A protein surface that sets exposed hydrocarbon beside charged groups poses a double problem: a binder has to shield the former from water without stranding the latter. The target here, a STAS/SEC14 domain-containing protein from Myxococcota, presented such a surface, with a largely nonpolar helix lying near several arginines and a loop of mixed character.

The target sequence was: MSECIFKWVKKDDLMVGVNTAGPIDDKTWAAFMEDFTAGDFSYYIGGTLGILEVSPVQRRQAAVALREHSMGLVVITDDVLVRGVVTAVSWLGAKVRSFAWKDFDRAMDHINIVDRKQEVTEILDRLRAECLAELEAQREERRRSLHG

The starting design, an 82-residue minibinder, was: SKKKKKRSISDKEFEKLLEKLEKEFQKNIKKFFKFLKKQLKKAKKNGDPDPEEILEEALDILFDYQRKVRKLFEELKELRED

The two are predicted to dock like this:
């Protein structure tokens, strides 16, 4: 299984991320956790193109970080497992909600940034394009090595 | 010898089968979370077992299940491509 491609940016009081499917390497995870825990933003918007597979250690780090933040947190995903995980942690008190990609407007309304919807969309579209380009490059590299 | 493909189903039928398997995987995930919701509510009311421990154990099972299913889907696609 290919490793997860995870891209994020901070802009003003927004932090926006997009990930593909697969396990995430510890260096990328550590960099994400450092930025996520810095506390210099008010809203996190995460979009998924697949399931980010976290190790038990990585999951524990995320759980601690979520307990220490009170920010607007949404996860945009069509994946049933991710939606279930977000729902389950919310039952235990975490202030996070998930929405399908078609329900993006509802996600922005939920965290009261509907007036910034275009700004978030532009960031998400850019990050998604970067993820897909890198994924395609990985596929092309794999094909070349198989055919020599 | 392995280059001559004898297929009982078309590429379109194969993709439809993968979609059906994906649907069953999604259905299983949904069923599991319905059950988990009931267990977490019960544990919160009773104060035992610890709901966070239930969730942690459930997530270990779910991520292992997801990993195995995704690996199987990738193997099926690779066999078709060869």
């Amino acid at each position: 299984m290919s490793e997860c491609i995870f891209k994020w940016v901070k802009k003003d009081d927004l932090m926006v991320g997009v990930n593909t499917a697969g396990p995430i390497d510890d260096k990328t995870w550590a960099a994400f956790m450092e930025d996520f825990t810095a506390g210099d933003f008010s809203y996190y918007i995460g979009g998924t193109l697949g399931i980010l597979e976290v190790s038990p250690v990585q999951r524990r780090q995320a759980a601690v970080a979520l307990r220490e933040h009170s920010m607007g947190l949404v996860v945009i995903t069509d994946d049933v497992l991710v939606r279930g995980v977000v729902t389950a942690v919310s039952w235990l008190g975490a202030k996070v909600r998930s929405f399908a990609w078609k329900d993006f407007d509802r996600a922005m309304d939920h965290i009261n940034i509907v007036d910034r919807k275009q700004e978030v969309t532009e960031i998400l579209d850019r990050l998604r394009a970067e993820c897909l380009a890198e994924l395609e490059a990985q596929r092309e590299e794999r094909r070349r090595s198989l055919h020599g | 010898s392995k280059k001559k493909k004898k297929r009982s189903i078309s590429d379109k039928e194969f993709e439809k089968l993968l979609e059906k398997l994906e649907k069953e995987f999604q259905k299983n995930i949904k069923k599991f979370f319905k059950f988990l919701k009931k267990q977490l509510k019960k544990a919160k009311k009773n104060g035992d077992p610890d709901p966070e421990e239930i969730l942690e154990e459930a997530l270990d099972i779910l991520f292992d299940y997801q990993r195995k299913v995704r690996k199987l889907f990738e193997e099926l696609k690779e066999l078709r491509e060869d």

All structures and outcomes were computed rather than measured, so the effects on binding, however reasonable, remain predictions.

The binder met the target with two helices. The first ran along target V80, L81, G84, V85 and W91, while the second covered target L81, V85, A88, V89 and L92 and reached I51 and R59. Substitutions always refer to the binder. Each mutant was made from, and compared with, the best design so far, termed the reference, which was initially the starting design.

The complex formed with the binder bearing E52K and L59E was predicted to be far looser than with the reference. Binder E52 had only grazed target L92, whereas binder L59 had rested against target V85 and R59. The mutant could not be placed reliably, leaving its contacts unknown. A carboxylate at position 59 might have paired with the arginine, but beside the valine it would probably have lost water without compensation. The charge reversal at position 52 may also have contributed.

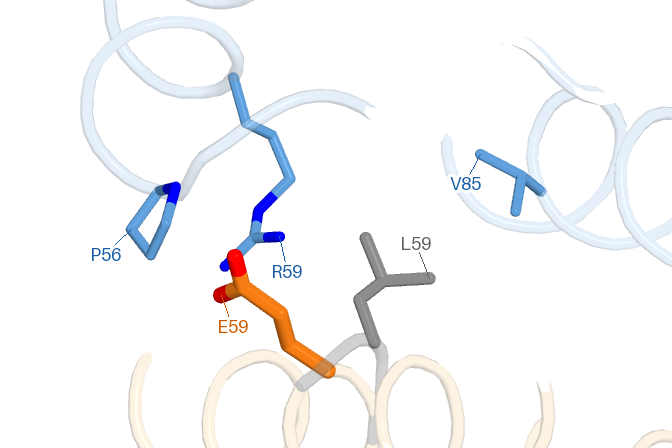
L59E, superimposed on the reference pose near target P56, R59 and V85, with the old side chain gray, the new one orange and target residues blue. Only one of the repeated predictions is pictured each time, with dashes for its possible hydrogen bonds; the text counts only contacts that most of the models share.

According to the model, F63L with Q66F likely diminished binding. Binder F63 had covered target L81 and V85; the smaller leucine touched L81 and I51 but left V85. At binder position 66, phenylalanine kept the glutamine's contact with target L81 and lost that with I51. Although binder R70 gained a salt bridge to target D79, binder K30 left target V80. Moving the ring along the helix apparently covered the nonpolar patch less well.

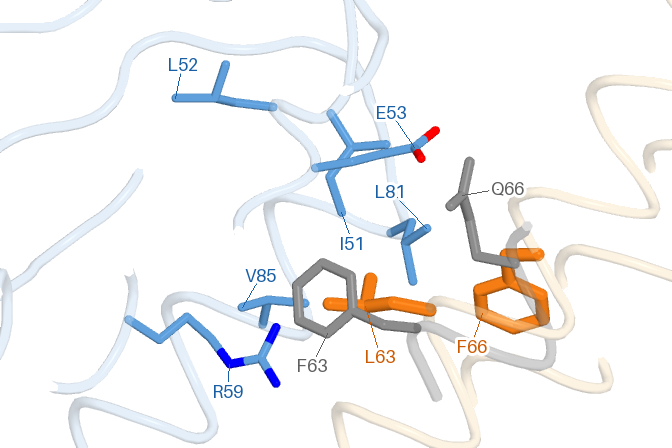
F63L and Q66F, with target I51, L52, E53, R59, L81 and V85.

Once P51I and D60Q were in the sequence, predicted affinity was much lower. Binder P51, at the start of the second helix, had lain at the edge of target L92, and binder D60 had formed a salt bridge with target R59. No dependable pose emerged. A neutral amide cannot form that ion pair, and removing the proline may have altered how the helix began, but the two effects could not be separated.

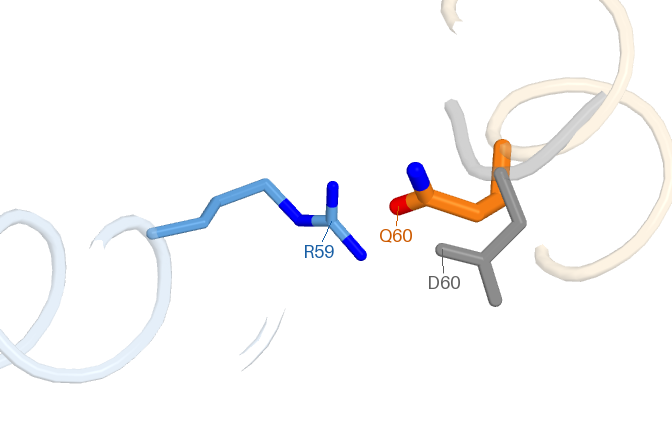
D60Q, superimposed on the reference pose beside target R59.

In essence, F33Y with R70M greatly reduced computed binding. Binder F33, in the first helix, had lain across target L81, G84 and V85, where the glycine's lack of a side chain lets a ring approach the backbone. Binder R70 had been only marginally in contact with target I51 and D79. The mutant's placement was uncertain. The tyrosine hydroxyl may have lacked room or a partner, while methionine removed a positive charge near an acidic residue.

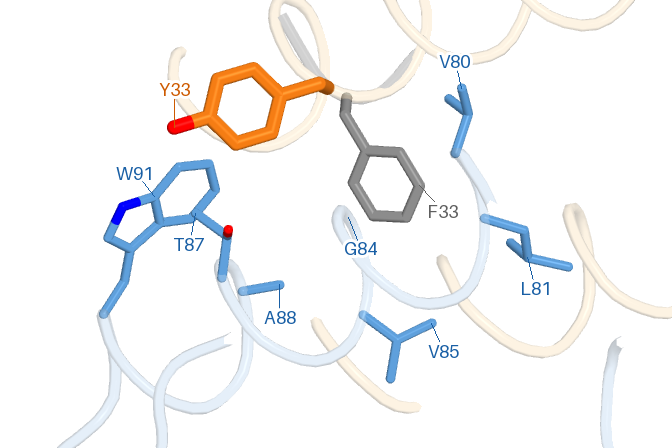
F33Y, superimposed on the reference pose among target V80, L81, G84, V85, T87, A88 and W91.

With Q26Y and R67L, the complex was expected to be much looser than with the reference. Binder Q26 had leaned on target V80, and binder R67 had brushed target E53. The model found no convincing arrangement for this mutant. A bulky ring may have fitted poorly beside the valine, and leucine offered nothing to the glutamate, although these modest contacts did not readily explain so large a loss.

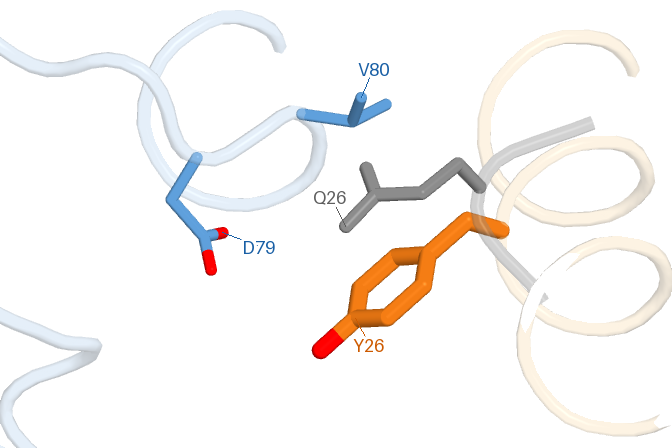
Q26Y, with target D79 and V80.

The model indicated that E52F with F63Q likely weakened binding. The new ring at binder position 52 settled against target L92, which the glutamate had hardly reached. At binder position 63, however, glutamine contacted target E53 in place of L81 and V85. Binder R67 gained a salt bridge to target E53, while binder I29 lost target V80. Added nonpolar contact at the rim seemingly could not replace that surrendered at the centre.

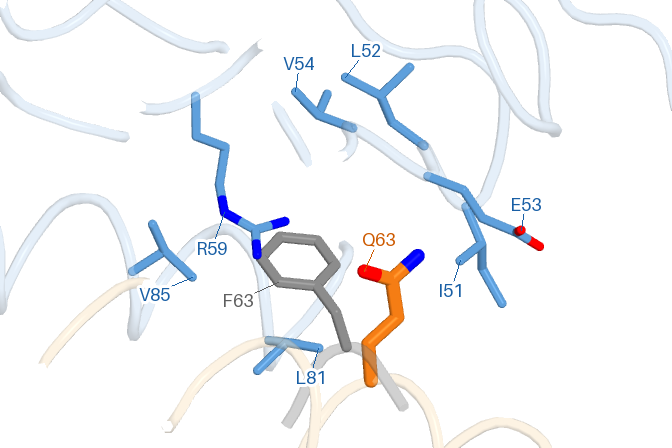
F63Q, with target I51, L52, E53, V54, R59, L81 and V85.

With L55R and R67M in place, affinity was predicted to fall steeply. Binder L55 had nestled among target A88, V89 and L92, whereas binder R67 had only skimmed target E53. No trustworthy complex was obtained. Those neighbours of position 55 offer no polar side chain to a guanidinium group, making the burial of charge a plausible cause, though the loss of the binder's arginine at position 67 could have added to it.

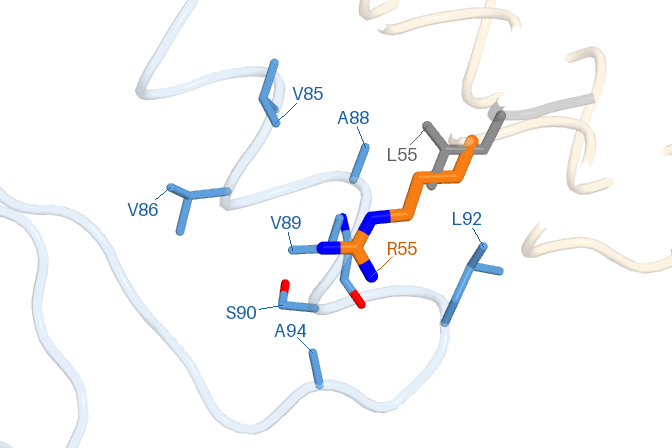
L55R, superimposed on the reference pose near target V85, V86, A88, V89, S90, L92 and A94.

The net effect of D60E with Q66G was to reduce modelled binding. Although it kept its charge, the longer binder E60 lost the salt bridge to target R59 and merely grazed target P56. Glycine at binder position 66 gave up the contacts with target I51 and L81, and it also tends to destabilize helices. New salt bridges, from binder E56 to target R60 and from binder R67 to target E53, apparently did not compensate.

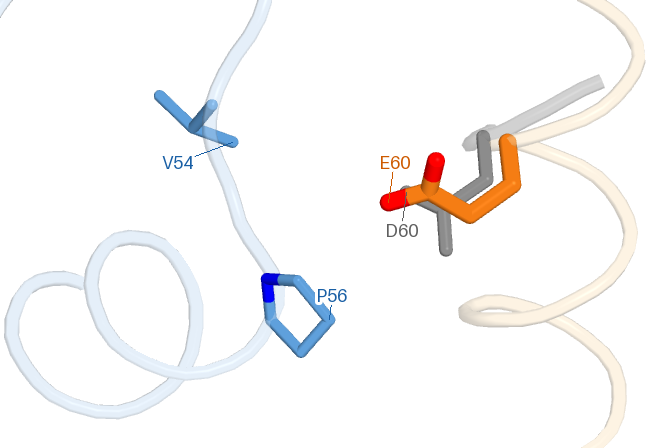
D60E, with the earlier binder superimposed on the new pose, near target V54 and P56.

The binder bearing K44V and Q66I likely formed a looser complex than the reference did. Binder K44 had donated a hydrogen bond to the backbone of target W91; the short valine made no lasting contact. Isoleucine at binder position 66 retained target I51 and L81, so its greater hydrophobicity brought no new partner. Binder R70 gained a salt bridge to target E53, and binder I29 lost target V80. The unreplaced hydrogen bond was one possible cause, as was the introduction of β-branched residues into both helices.

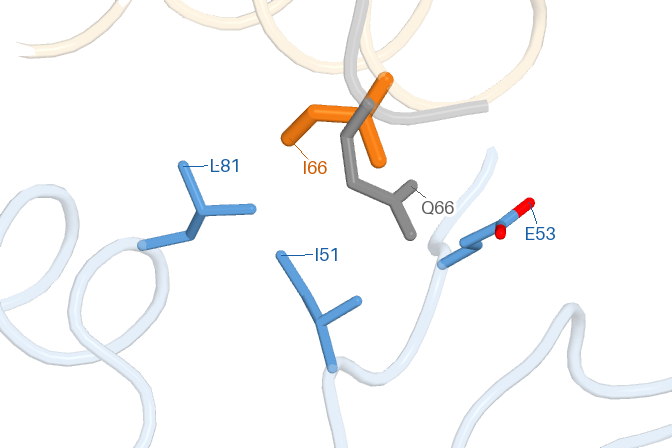
Q66I, with target I51, E53 and L81.

By the model's account, K37S with L55E likely diminished binding severely. Binder K37 had lain against target W91, a contact that serine is probably too short to keep, and glutamate replaced the leucine facing target A88, V89 and L92. The pose was unresolved. Mutants with either charge at binder position 55 had now fared very poorly, consistent with a need for hydrocarbon there, although each carried a second substitution.

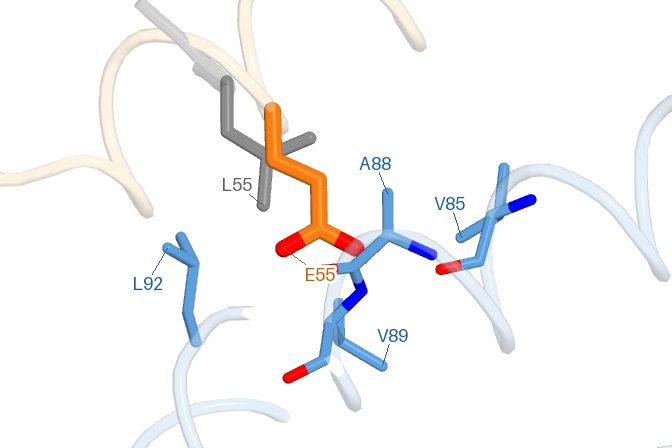
L55E, superimposed on the reference pose near target V85, A88, V89 and L92.

Once F25A and Q26D were in the sequence, predicted affinity was higher, and this mutant became the reference. Neither phenylalanine nor alanine at binder position 25 contacted the target consistently, and binder D26 touched target V80 as the glutamine had. Binder R70 gained a salt bridge to target E53, but so it had in the K44V and Q66I mutant, and the contacts did not explain the gain well. In this new reference, binder F63 reached target E53, V54 and R59 as well as L81 and V85.

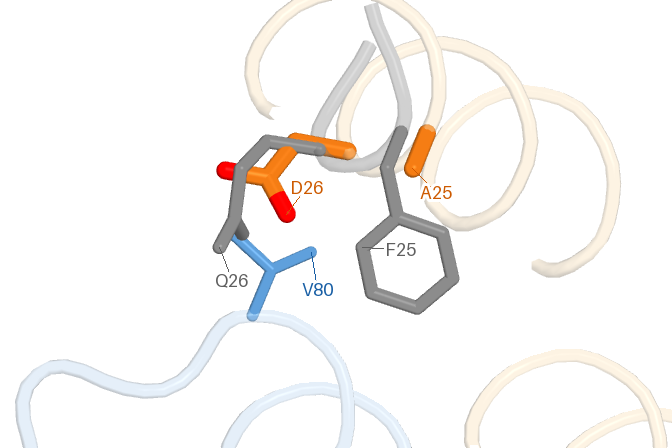
Q26D and F25A, with target V80.

In effect, L36M with F63Y sharply reduced predicted binding. Binder L36 had only just reached target A88, whereas binder F63 sat between the target's loop and its nonpolar helix. The mutant had no well-defined position on the target. So enclosed a ring may have had no space for a hydroxyl. Together with the leucine and glutamine mutants, this suggested a preference for phenylalanine at position 63, though an effect of the methionine could not be excluded.

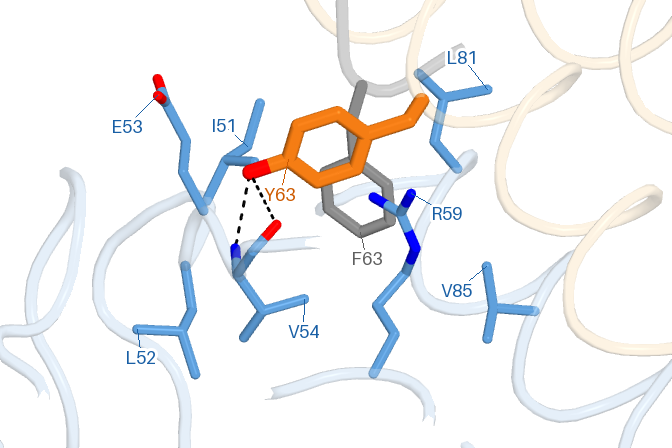
F63Y, with target I51, L52, E53, V54, R59, L81 and V85.

The complex with the binder bearing E52V and E74S was computed to be far looser than with the reference. In the current reference, binder E52 formed a salt bridge with target R67, and binder E74 hydrogen-bonded to the backbone of target M1. Valine made only glancing contact with target L92, and serine held no persistent partner. Polar anchors were thus lost at both ends of the second helix's contact surface, which plausibly accounted for the decline.

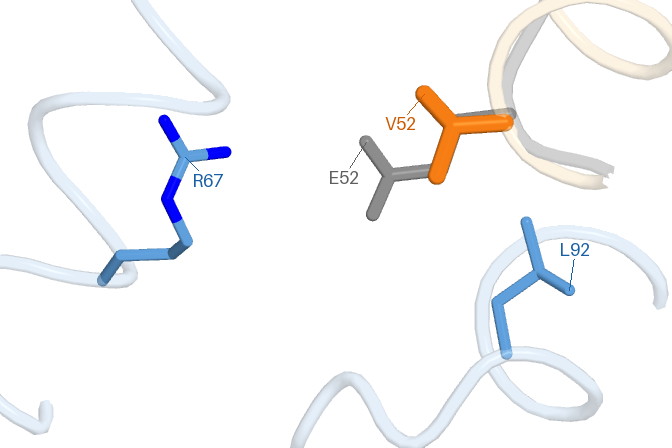
E52V, with target R67 and L92.

According to the model, K30R with K44I likely enhanced binding, and both substitutions were carried into the reference. Binder R30 kept the lysine's contact with target V80. Binder I44 exchanged the hydrogen bond to the backbone of target W91 for nonpolar contact with target L92, against which binder P51 now also rested, while binder L62 left target L81. Better burial of target L92 was a reasonable explanation. Valine had made no such contact from position 44, perhaps for want of one carbon, but neither substitution there was tested alone.

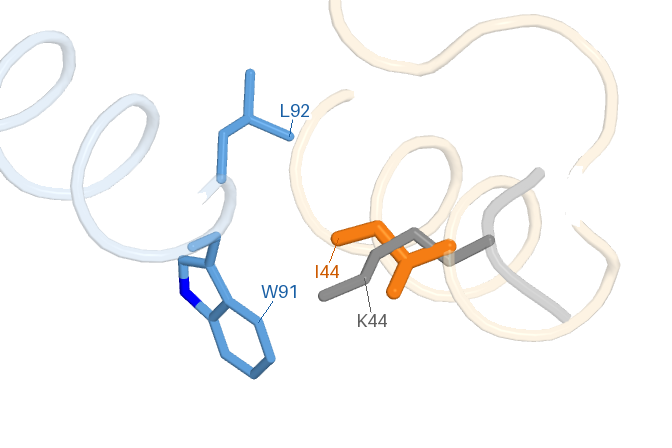
K44I, with target W91 and L92.

After L59F and E78D were introduced, expected affinity was much lower. Binder F59 kept target V85 and extended to A88 and V89, but left target R59. Binder E78 had formed a salt bridge with target R142, which the shorter aspartate scarcely reached. Binder L62 and F63 gained contacts with target L81 and I51, respectively, but binder I44 and P51 lost target L92, and binder E52 lost target R67. The larger ring may have levered that end of the binder away.

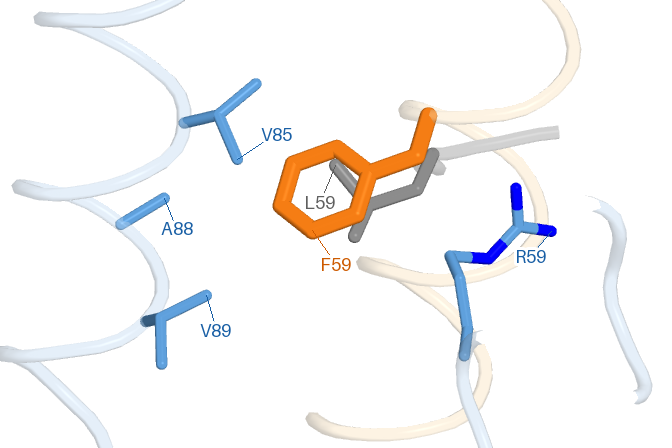
L59F, with target R59, V85, A88 and V89.

Taken together, L21I and L59F reduced modelled binding. Binder position 21 stayed clear of the target with either side chain. Binder F59 this time kept target R59 and V85 while adding A88 and V89, yet binder I44 again lost target L92, binder E56 lost target R60, and binder F63 lost target E53. The recurrence suggested that phenylalanine enlarged its own footprint at its neighbours' expense. The milder decline hinted that E78D had added to the preceding loss.

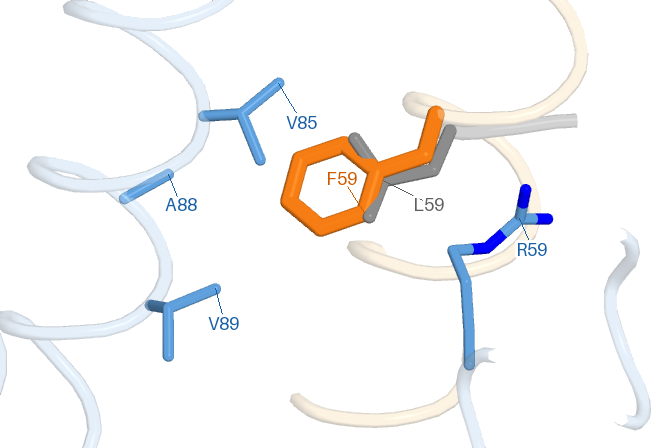
L59F in the mutant also bearing L21I, with target R59, V85, A88 and V89.

The binder bearing Q66G and E78D was predicted to form a far looser complex than the reference. Binder G66 lost target I51 and kept only a trace of contact with L81, while binder D78 no longer engaged target R142. Binder F63 gained target I51 but left E53, and binder E52 and E56 lost target R67 and R60, respectively. Both mutants containing E78D had suffered large losses, consistent with a need for glutamate's reach, although neither isolated it.

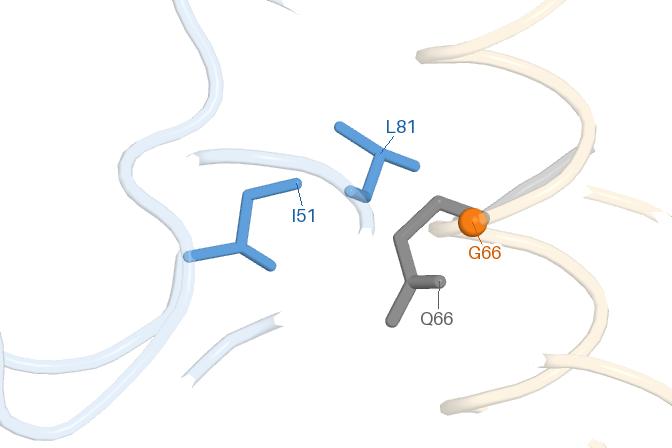
Q66G, with target I51 and L81.

The best design overall carried F25A, Q26D, K30R and K44I. It was predicted to bind far better than the starting design, and its interface was modelled with confidence.

Its sequence was: SKKKKKRSISDKEFEKLLEKLEKEADKNIRKFFKFLKKQLKKAIKNGDPDPEEILEEALDILFDYQRKVRKLFEELKELRED

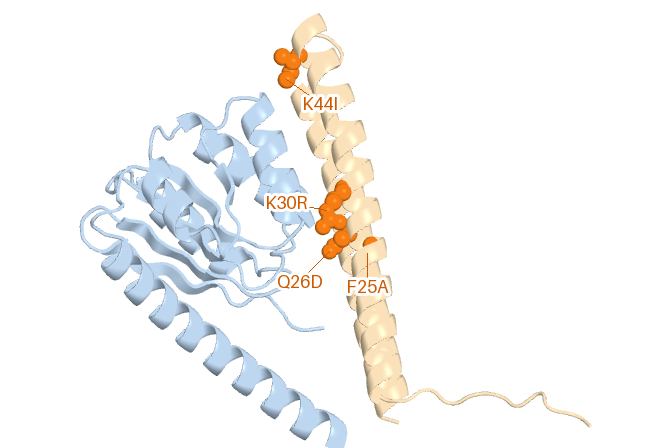
The whole final complex, with the target pale blue, the binder pale orange and side chains differing from the start as orange spheres.

Within the limits of paired substitutions, the predictions favored a closely fitted nonpolar core: binder F33 over target G84 and V85, binder L55 against target A88, V89 and L92, binder L59 beside target R59 and V85, and binder F63 between the target's loop and its L81 and V85. At the margins, they favored binder I44 and P51 around target L92, binder D26, I29 and R30 around target V80, and binder Q66 against target I51 and L81. They also favored complementary charges of suitable length, with binder E52, D60 and E78 meeting target R67, R59 and R142, respectively, and binder R70 meeting target E53. They disfavored designs with charge at binder positions 55 or 59, added bulk at 59, hydroxyls on the rings at 33 or 63, smaller side chains at 63, glycine at 66, or acidic side chains neutralized or altered in reach where they had met a target arginine.